The target is a DUF5611 domain-containing protein from Thermoplasmata.

Target sequence: MREYKIKKGHNVDLQDLVHKYFGVKGDVEKGFKFNAGAIGIVFIQKKGSSLFIDVEPSREKCSDFSVIRKWNDFLFEATGKTAKERKKELTKI

Starting binder sequence: QYLLYASGGEIYYTQETLEVFSEVIEDYKKGMSEKKAFKKIKRKFPLFSDIVINNFVKWLRENQ

Predicted complex (target, then binder):
């Protein structure tokens, strides 16, 4: 489980964003799990100004690196922060 | 806990893999060399095969 701080003033409809990127709907405030294909099973929950994410990796290996770019694009839109910025704020729970 | 493995030209996409590879994607777009991209991934994941890392660097070159 990782906690990602959302950039101050960054306002997005996280439920719409999850639907845009992963084609699923769920209550992001209660938290929910969804199948993210090659990534595996993702848990996502928004609590205040924080985004909590856990990834259960797929048992299937993958060679499609575009999945990684899609993931990074999603996190950038969700948090307003680059991978480098998120790394500096990383908190494992 | 998740156990992370890479073999041949394929990998499992753990949270750490997703974040580190994402950082390299961003760094490459900003001008990081292919050599530095390889070294950064190999340092973070020394058990990853050179095949998968080279395939990722090739993907970086081809997918800007």
């Amino acid at each position: 489980m990782r906690e990602y701080k959302i950039k101050k003033g960054h306002n997005v409809d996280l439920q719409d964003l999850v639907h845009k990127y992963f084609g699923v709907k769920g209550d992001v405030e209660k938290g929910f799990k969804f199948n993210a294909g090659a990534i595996g099973i993702v848990f996502i929950q928004k609590k205040g100004s924080s985004l909590f994410i856990d990834v259960e990796p797929s048992r299937e290996k993958c060679s499609d690196f575009s999945v990684i770019r899609k993931w990074n694009d999603f996190l950038f839109e969700a948090t307003g922060k680059t991978a480098k910025e998120r790394k500096k704020e990383l908190t494992k729970i | 806990q998740y156990l992370l493995y890479a073999s041949g030209g394929e990998i499992y996409y753990t949270q750490e893999t997703l974040e580190v590879f994402s950082e390299v994607i961003e760094d490459y777009k900003k001008g990081m060399s292919e050599k530095k991209a390889f070294k950064k991934i190999k340092r973070k994941f020394p058990l990853f095969s050179d095949i998968v890392i080279n395939n990722f660097v090739k993907w970086l070159r081809e997918n800007q």

All structures and binding effects described here are predictions from modelled interfaces, not measurements.

The first variant changes the binder's Tyr2 to Trp and Glu26 to Leu. Tyr2, in helix 1, has no stable contact with the target, while Glu26, in helix 2, hydrogen-bonds to the target's Asn72 and Ala83 backbone and rests against Thr82 and Ala83. Predicted affinity decreases sharply. Trp2 also stays clear of the target, and Leu26 touches only its Lys84. The likely cause is that leucine cannot form hydrogen bonds through its side chain. The starting design remains the template, the best design so far.

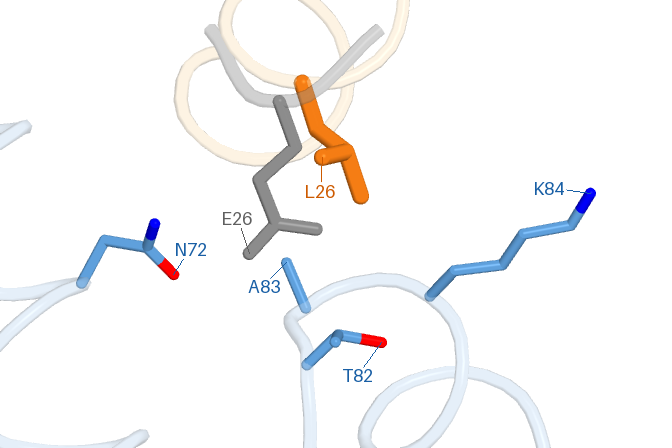
Glu26 to Leu near the target's Asn72, Thr82, Ala83 and Lys84, with the old side chain in gray, the new one in orange and target residues in blue. These views use one predicted model apiece and draw its polar contacts as dashes; the text counts only contacts that most of the models share.

Glu19 to Ile alters a helix 2 residue that lies against the target's Tyr4 and forms a salt bridge with its Arg86. Predicted affinity is essentially unchanged, and the template stays. Ile19 meets the target's Arg2 and Lys87 instead, so contact with these long side chains may offset the lost charge pair.

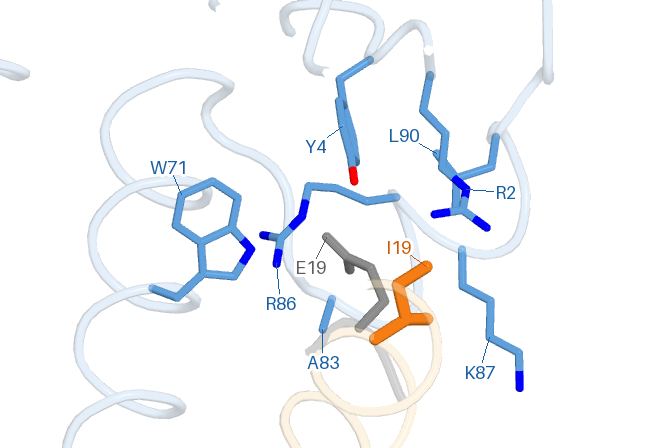
Glu19 to Ile, with target residues including Arg2, Tyr4, Arg86 and Lys87.

Ile11, in the loop between the binder's first two helices, makes a backbone-to-backbone hydrogen bond with the target's Cys62. Mutating Ile11 to Leu is predicted to boost binding, and this variant becomes the template. The bond persists and no new contact appears, so the contacts do not explain the gain. Leucine, which branches farther from the backbone, may suit the loop's shape better.

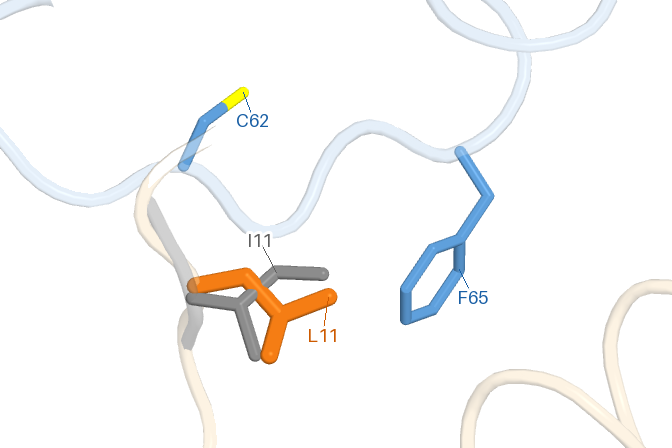
Ile11 to Leu beside the target's Cys62 and Phe65.

Leu11 to Gln is next combined with Glu26 to Leu, altering both the residue bonded to the target's Cys62 and the one bonded to its Asn72 and Ala83. Predicted affinity decreases steeply, and the binder cannot be placed reliably on the target. Leu26 has already accompanied a large decrease, which makes it the stronger suspect and leaves the effect of Gln11 unknown. Neither is kept.

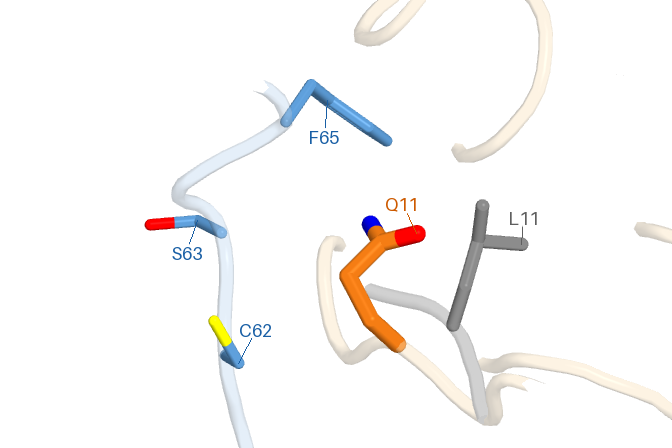
Leu11 to Gln with the target's Cys62, Ser63 and Phe65.

Near the binder's C-terminus, Trp59 to Tyr is paired with Asn63 to Tyr. Trp59, in helix 4, covers the target's Phe65, Ser66 and Arg69, and the backbone of Asn63 hydrogen-bonds to that arginine. The pair is predicted to diminish binding and is dropped. Tyr63 keeps the backbone bond, while Tyr59 still touches Phe65 and Ser66 but now hydrogen-bonds to Arg69 instead of lying against it. Tryptophan's broader ring may cover this surface better, although the two mutations cannot be separated.

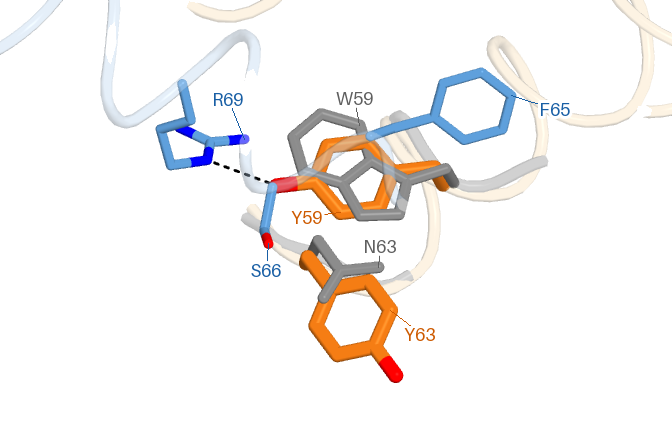
Trp59 to Tyr and Asn63 to Tyr around the target's Phe65, Ser66 and Arg69.

Glu26 to Arg, made alone, reverses the charge of the binder residue that engages the target's Asn72, Thr82 and Ala83. A large decrease in predicted affinity follows, and the template is unchanged. No dependable binding arrangement emerges. Ala83 lies at the start of a target helix, where exposed backbone NH groups typically welcome a carboxylate. Arginine, a positively charged hydrogen-bond donor, is probably a poor match for such a site.

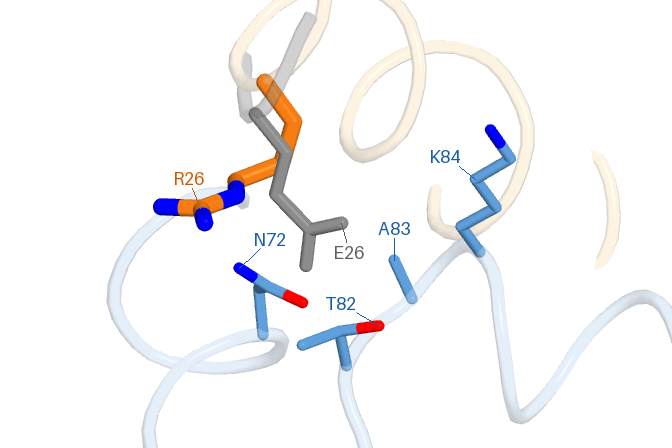
Glu26 to Arg with the target's Asn72, Thr82, Ala83 and Lys84.

Another variant carries Leu18 to Lys and Glu23 to Arg, both in helix 2. Leu18 nestles among the target's Ile39, Ile68 and Trp71, and Glu23 forms a salt bridge with its Lys87. Together they are predicted to diminish binding greatly, and both are discarded. The modelled complex is too uncertain to assign contacts. Either mutation could be responsible, since Lys18 would bury a charge in a hydrophobic patch and Arg23 would turn an attraction into a repulsion.

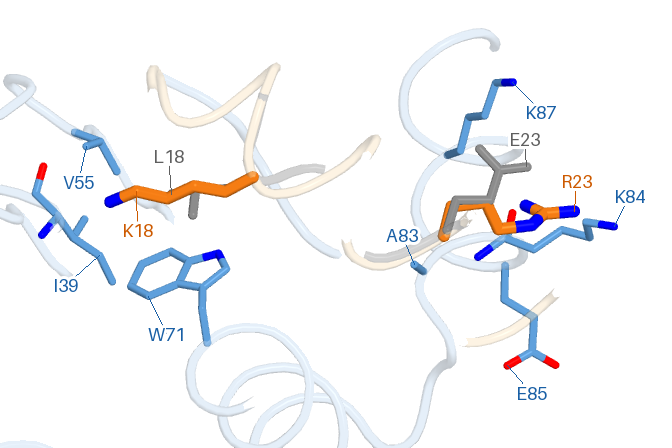
Leu18 to Lys and Glu23 to Arg, superimposed on the template's pose, with target residues including Ile39, Trp71, Lys84 and Lys87.

Tyr13 to Phe is tested with Ala37 to Val. From the binder's loop, Tyr13 reaches the target's Ile39, Cys62, Val67 and Ile68 and hydrogen-bonds to the Asp64 backbone; Ala37, in helix 3, has no lasting target contact. Predicted affinity holds about level, so the template stands. Phe13 gives up the hydrogen bond but keeps the nonpolar contacts and adds the target's Ala38, while Val37 remains off the interface. The ring appears to matter more than its hydroxyl.

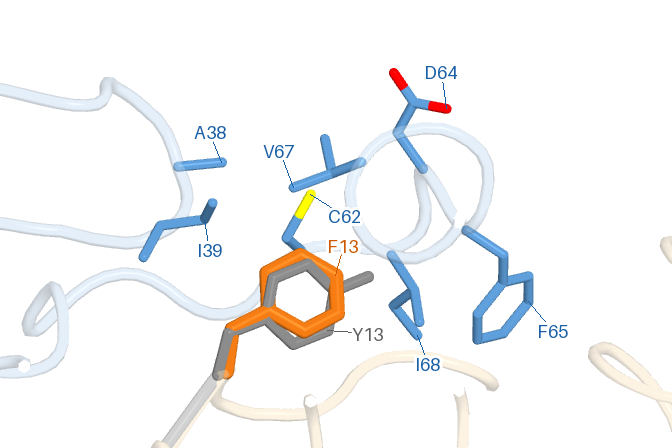
Tyr13 to Phe among the target's Ala38, Ile39, Cys62, Asp64, Val67 and Ile68.

Glu10 to Lys and Glu19 to Leu replace two acidic binder residues. Glu10, in the loop, lies along the target's Lys61 and Cys62, and in this template Glu19 forms a salt bridge with the target's Arg2. There is little change in predicted affinity, and neither mutation is adopted. Lys10 keeps the same neighbours and adds the target's Ser63, while Leu19 touches its Ala83 and Lys87. Unless opposing effects cancel, neither position seems to need a negative charge.

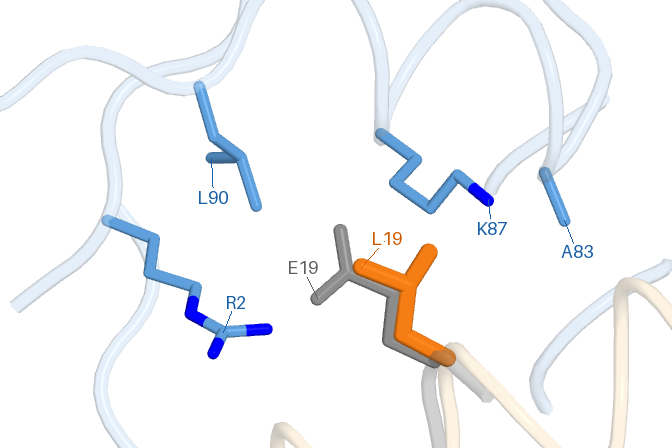
Glu19 to Leu near the target's Arg2, Ala83, Lys87 and Leu90.

Gln15 to Asn comes with Asn63 to Met. At the start of helix 2, Gln15 contacts the target's Arg2 and Val55 and hydrogen-bonds to the Ile53 backbone, while Asn63 makes its backbone bond to the target's Arg69. Predicted affinity decreases, leaving the template in place. The shorter Asn15 no longer reaches Ile53, Met63 only grazes Arg69, and the binder's Thr14 loses contact with the target's Pro57. A looser fit at either site could account for the decrease.

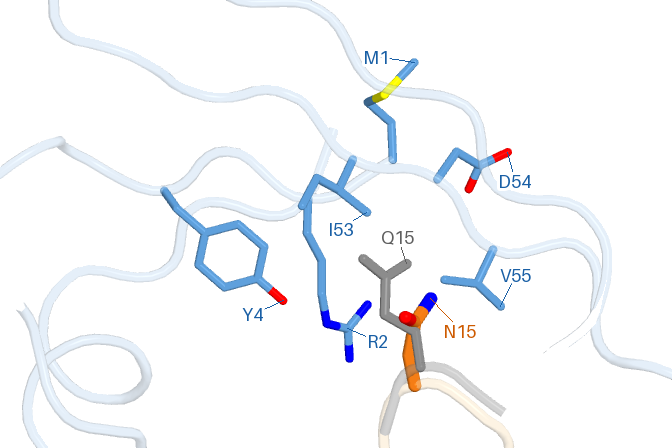
Gln15 to Asn with target residues including Arg2, Ile53, Asp54 and Val55.

Tyr13 to Phe returns, now alongside Glu10 to Gly. In the template, Tyr13 occupies the target's pocket around Ile39 and Val67 and bonds to the Asp64 backbone, and Glu10 borders the target's Lys61 and Cys62. This combination is predicted to boost binding and becomes the new template. Phe13 again adds the target's Ala38, Gly10 makes only faint contact, and the binder's Leu11 now reaches the target's Phe65. Because Phe13 made little difference in its earlier pairing, glycine's flexibility may be helping the loop settle, but Gly10 is never tested alone.

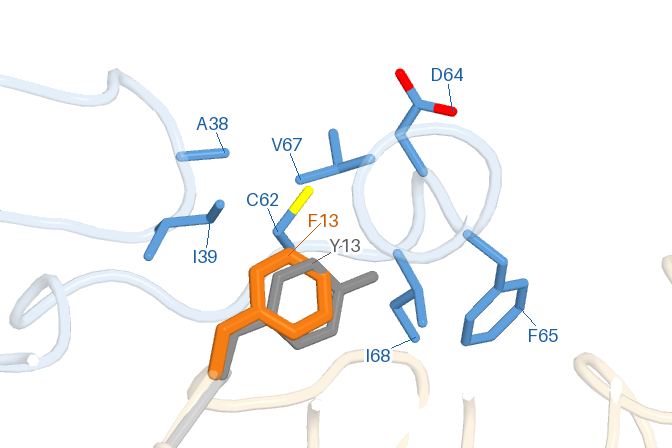
Tyr13 to Phe in the site formed by the target's Ala38, Ile39, Cys62, Val67 and Ile68.

Phe13 to Trp and Phe21 to Leu change two aromatic binder residues. Phe13 contacts the target's Ala38, Ile39, Cys62, Val67 and Ile68, and Phe21, in helix 2, also leans on Ile68. Predicted affinity decreases, and the template is retained. Trp13 trades the target's Val67 for Phe65, from which the binder's Leu11 and Val52 withdraw, while Leu21 still touches Ile68. Tryptophan may be too bulky for the pocket, or leucine may cover Ile68 less fully.

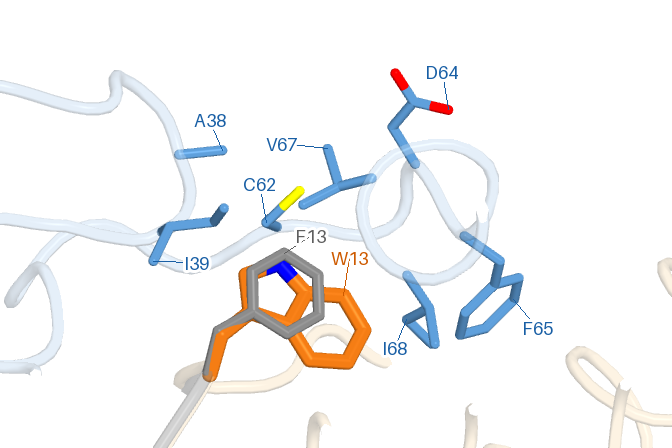
Phe13 to Trp with target residues including Ile39, Phe65, Val67 and Ile68.

Glu26 to Asp shortens the side chain bonded to the target's Asn72 and Ala83, and Phe56 to Leu shrinks a helix 4 residue resting on the target's Phe65. The variant is predicted to diminish binding severely and is set aside. Leu56 still meets Phe65. Asp26 keeps the bond to Asn72 but loses Thr82 and Ala83, and the binder's Phe13 slips away from the target's Ala38 and Ile39. Position 26 seems to need reach as well as charge, though Leu56 may contribute.

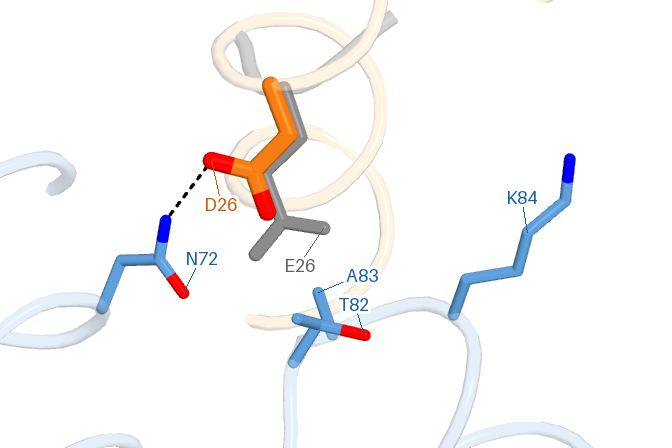
Glu26 to Asp with the target's Asn72, Thr82, Ala83 and Lys84.

Tyr12 to Ser is combined with Gln15 to Glu. The binder's Tyr12 lies across the target's Arg59, Glu60 and Lys61, and Gln15 contacts its Arg2 and Val55 and bonds to the Ile53 backbone. Predicted affinity stays much the same, as does the template. Ser12 merely brushes the target. Glu15 loses the Ile53 bond, gains a backbone hydrogen bond with Arg2 and sits close to the target's like-charged Asp54. Gains and losses may balance here, and neither the Tyr12 ring nor the Ile53 bond appears indispensable.

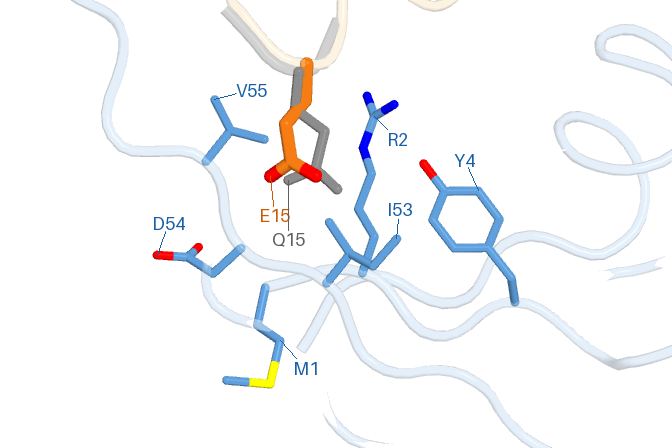
Gln15 to Glu near the target's Arg2, Ile53, Asp54 and Val55.

Leu11 to Tyr is then made together with Glu26 to Asp. Leu11 bonds to the target's Cys62 backbone and touches its Phe65, while Glu26 spans the target's Asn72, Thr82 and Ala83. Predicted affinity decreases substantially, and both mutations are dropped. Tyr11 preserves leucine's interactions and extends to the target's Ser63, although the binder's Val52 leaves Phe65. Asp26 once more holds only Asn72. The recurrence of this pattern with a different partner mutation points to the shortened acid as the probable cause.

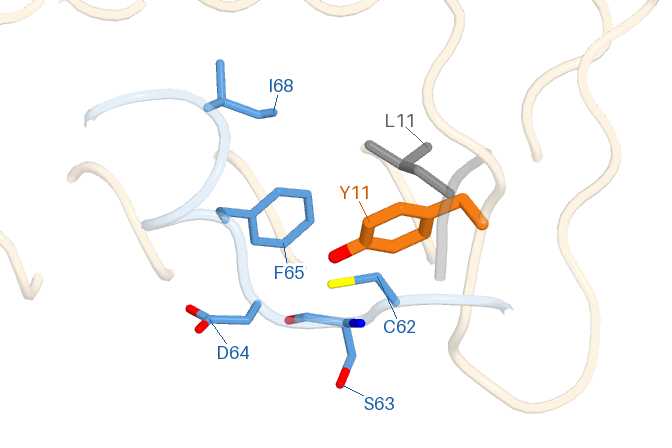
Leu11 to Tyr with target residues including Cys62, Ser63 and Phe65.

Thr17 to Val, in helix 2, and Lys44 to Phe, in helix 3, alter binder residues with no persistent target contact. Predicted affinity increases, and the variant takes over as the template. Val17 lightly touches the target's Ile68 and Phe44 lies against its Lys87, although the binder's Glu23 loses its salt bridge to that lysine. Added nonpolar contact, removal of a positive charge near Lys87, or better packing within the binder could each help, and neither mutation can be credited alone.

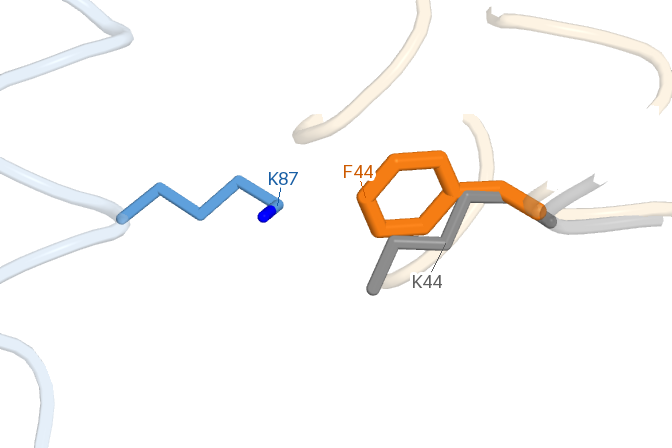
Lys44 to Phe beside the target's Lys87.

Gln15 to Leu is paired with Trp59 to Tyr. Gln15 contacts the target's Arg2, Asp54 and Val55 and bonds to its Ile53 backbone, while Trp59 covers the target's Phe65, Ser66 and Arg69. The two are predicted to diminish binding and are not retained. Leu15 gains the target's Trp71 but loses Asp54 and the hydrogen bond, and Tyr59 again exchanges its packing against Arg69 for a hydrogen bond. Both variants containing Tyr59 fare worse, which suggests a preference for tryptophan without clearing Leu15.

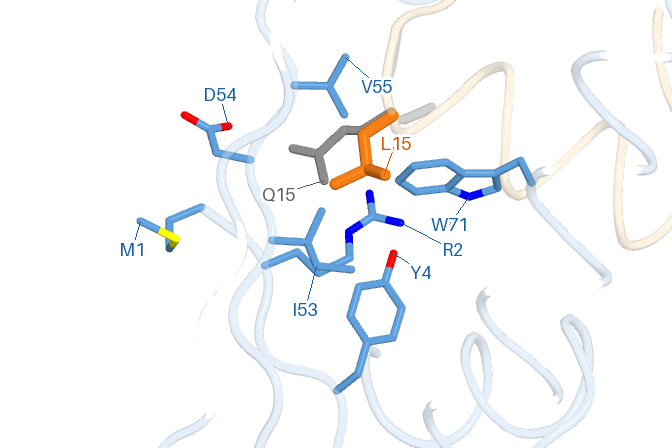
Gln15 to Leu with target residues including Arg2, Ile53, Val55 and Trp71.

The best design overall carries Glu10 to Gly, Ile11 to Leu, Tyr13 to Phe, Thr17 to Val and Lys44 to Phe. Its interface is modelled with confidence, and its predicted affinity is far higher than that of the starting design.

Final binder sequence: QYLLYASGGGLYFTQEVLEVFSEVIEDYKKGMSEKKAFKKIKRFFPLFSDIVINNFVKWLRENQ

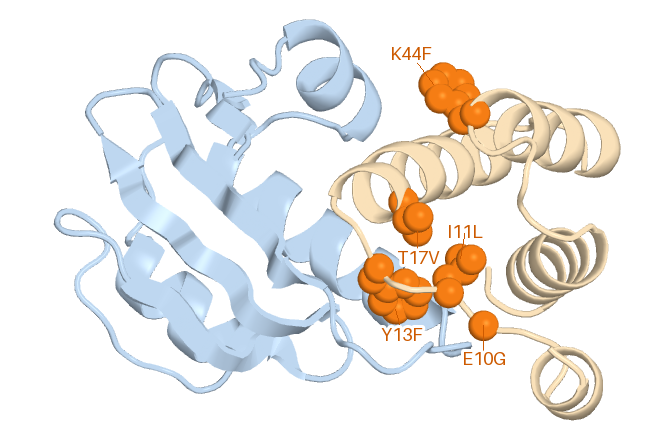
The final complex, with the target in pale blue, the binder in pale orange and side chains that differ from the start as orange spheres.

Against this target, the predictions most clearly favor glutamate at binder position 26, with the charge and length to engage both the target's Asn72 and its Ala83 backbone. Every variant with leucine, arginine or aspartate there has much lower predicted affinity. They also favor hydrophobic cover for the target's Ile39, Val67, Ile68 and Trp71, supplied by the binder's Phe13, Leu18 and Phe21, and for its Phe65, supplied by Phe56 and Trp59. On the evidence of paired mutations, a charge at 18, tryptophan at 13 and smaller side chains at 21, 56 or 59 are best avoided, as is arginine at 23, facing the target's Lys87.

In the binder's loop, the predictions favor leucine over isoleucine at 11, with its backbone bonded to the target's Cys62, and glycine at 10 in combination with Phe13. They lean toward glutamine or glutamate at 15, toward keeping Asn63 beside the target's Arg69, and toward the nonpolar pair Val17 and Phe44 at the edge of the interface. Positions 12 and 19 appear more permissive, and the salt bridges formed by Glu19 seem replaceable by nonpolar contact.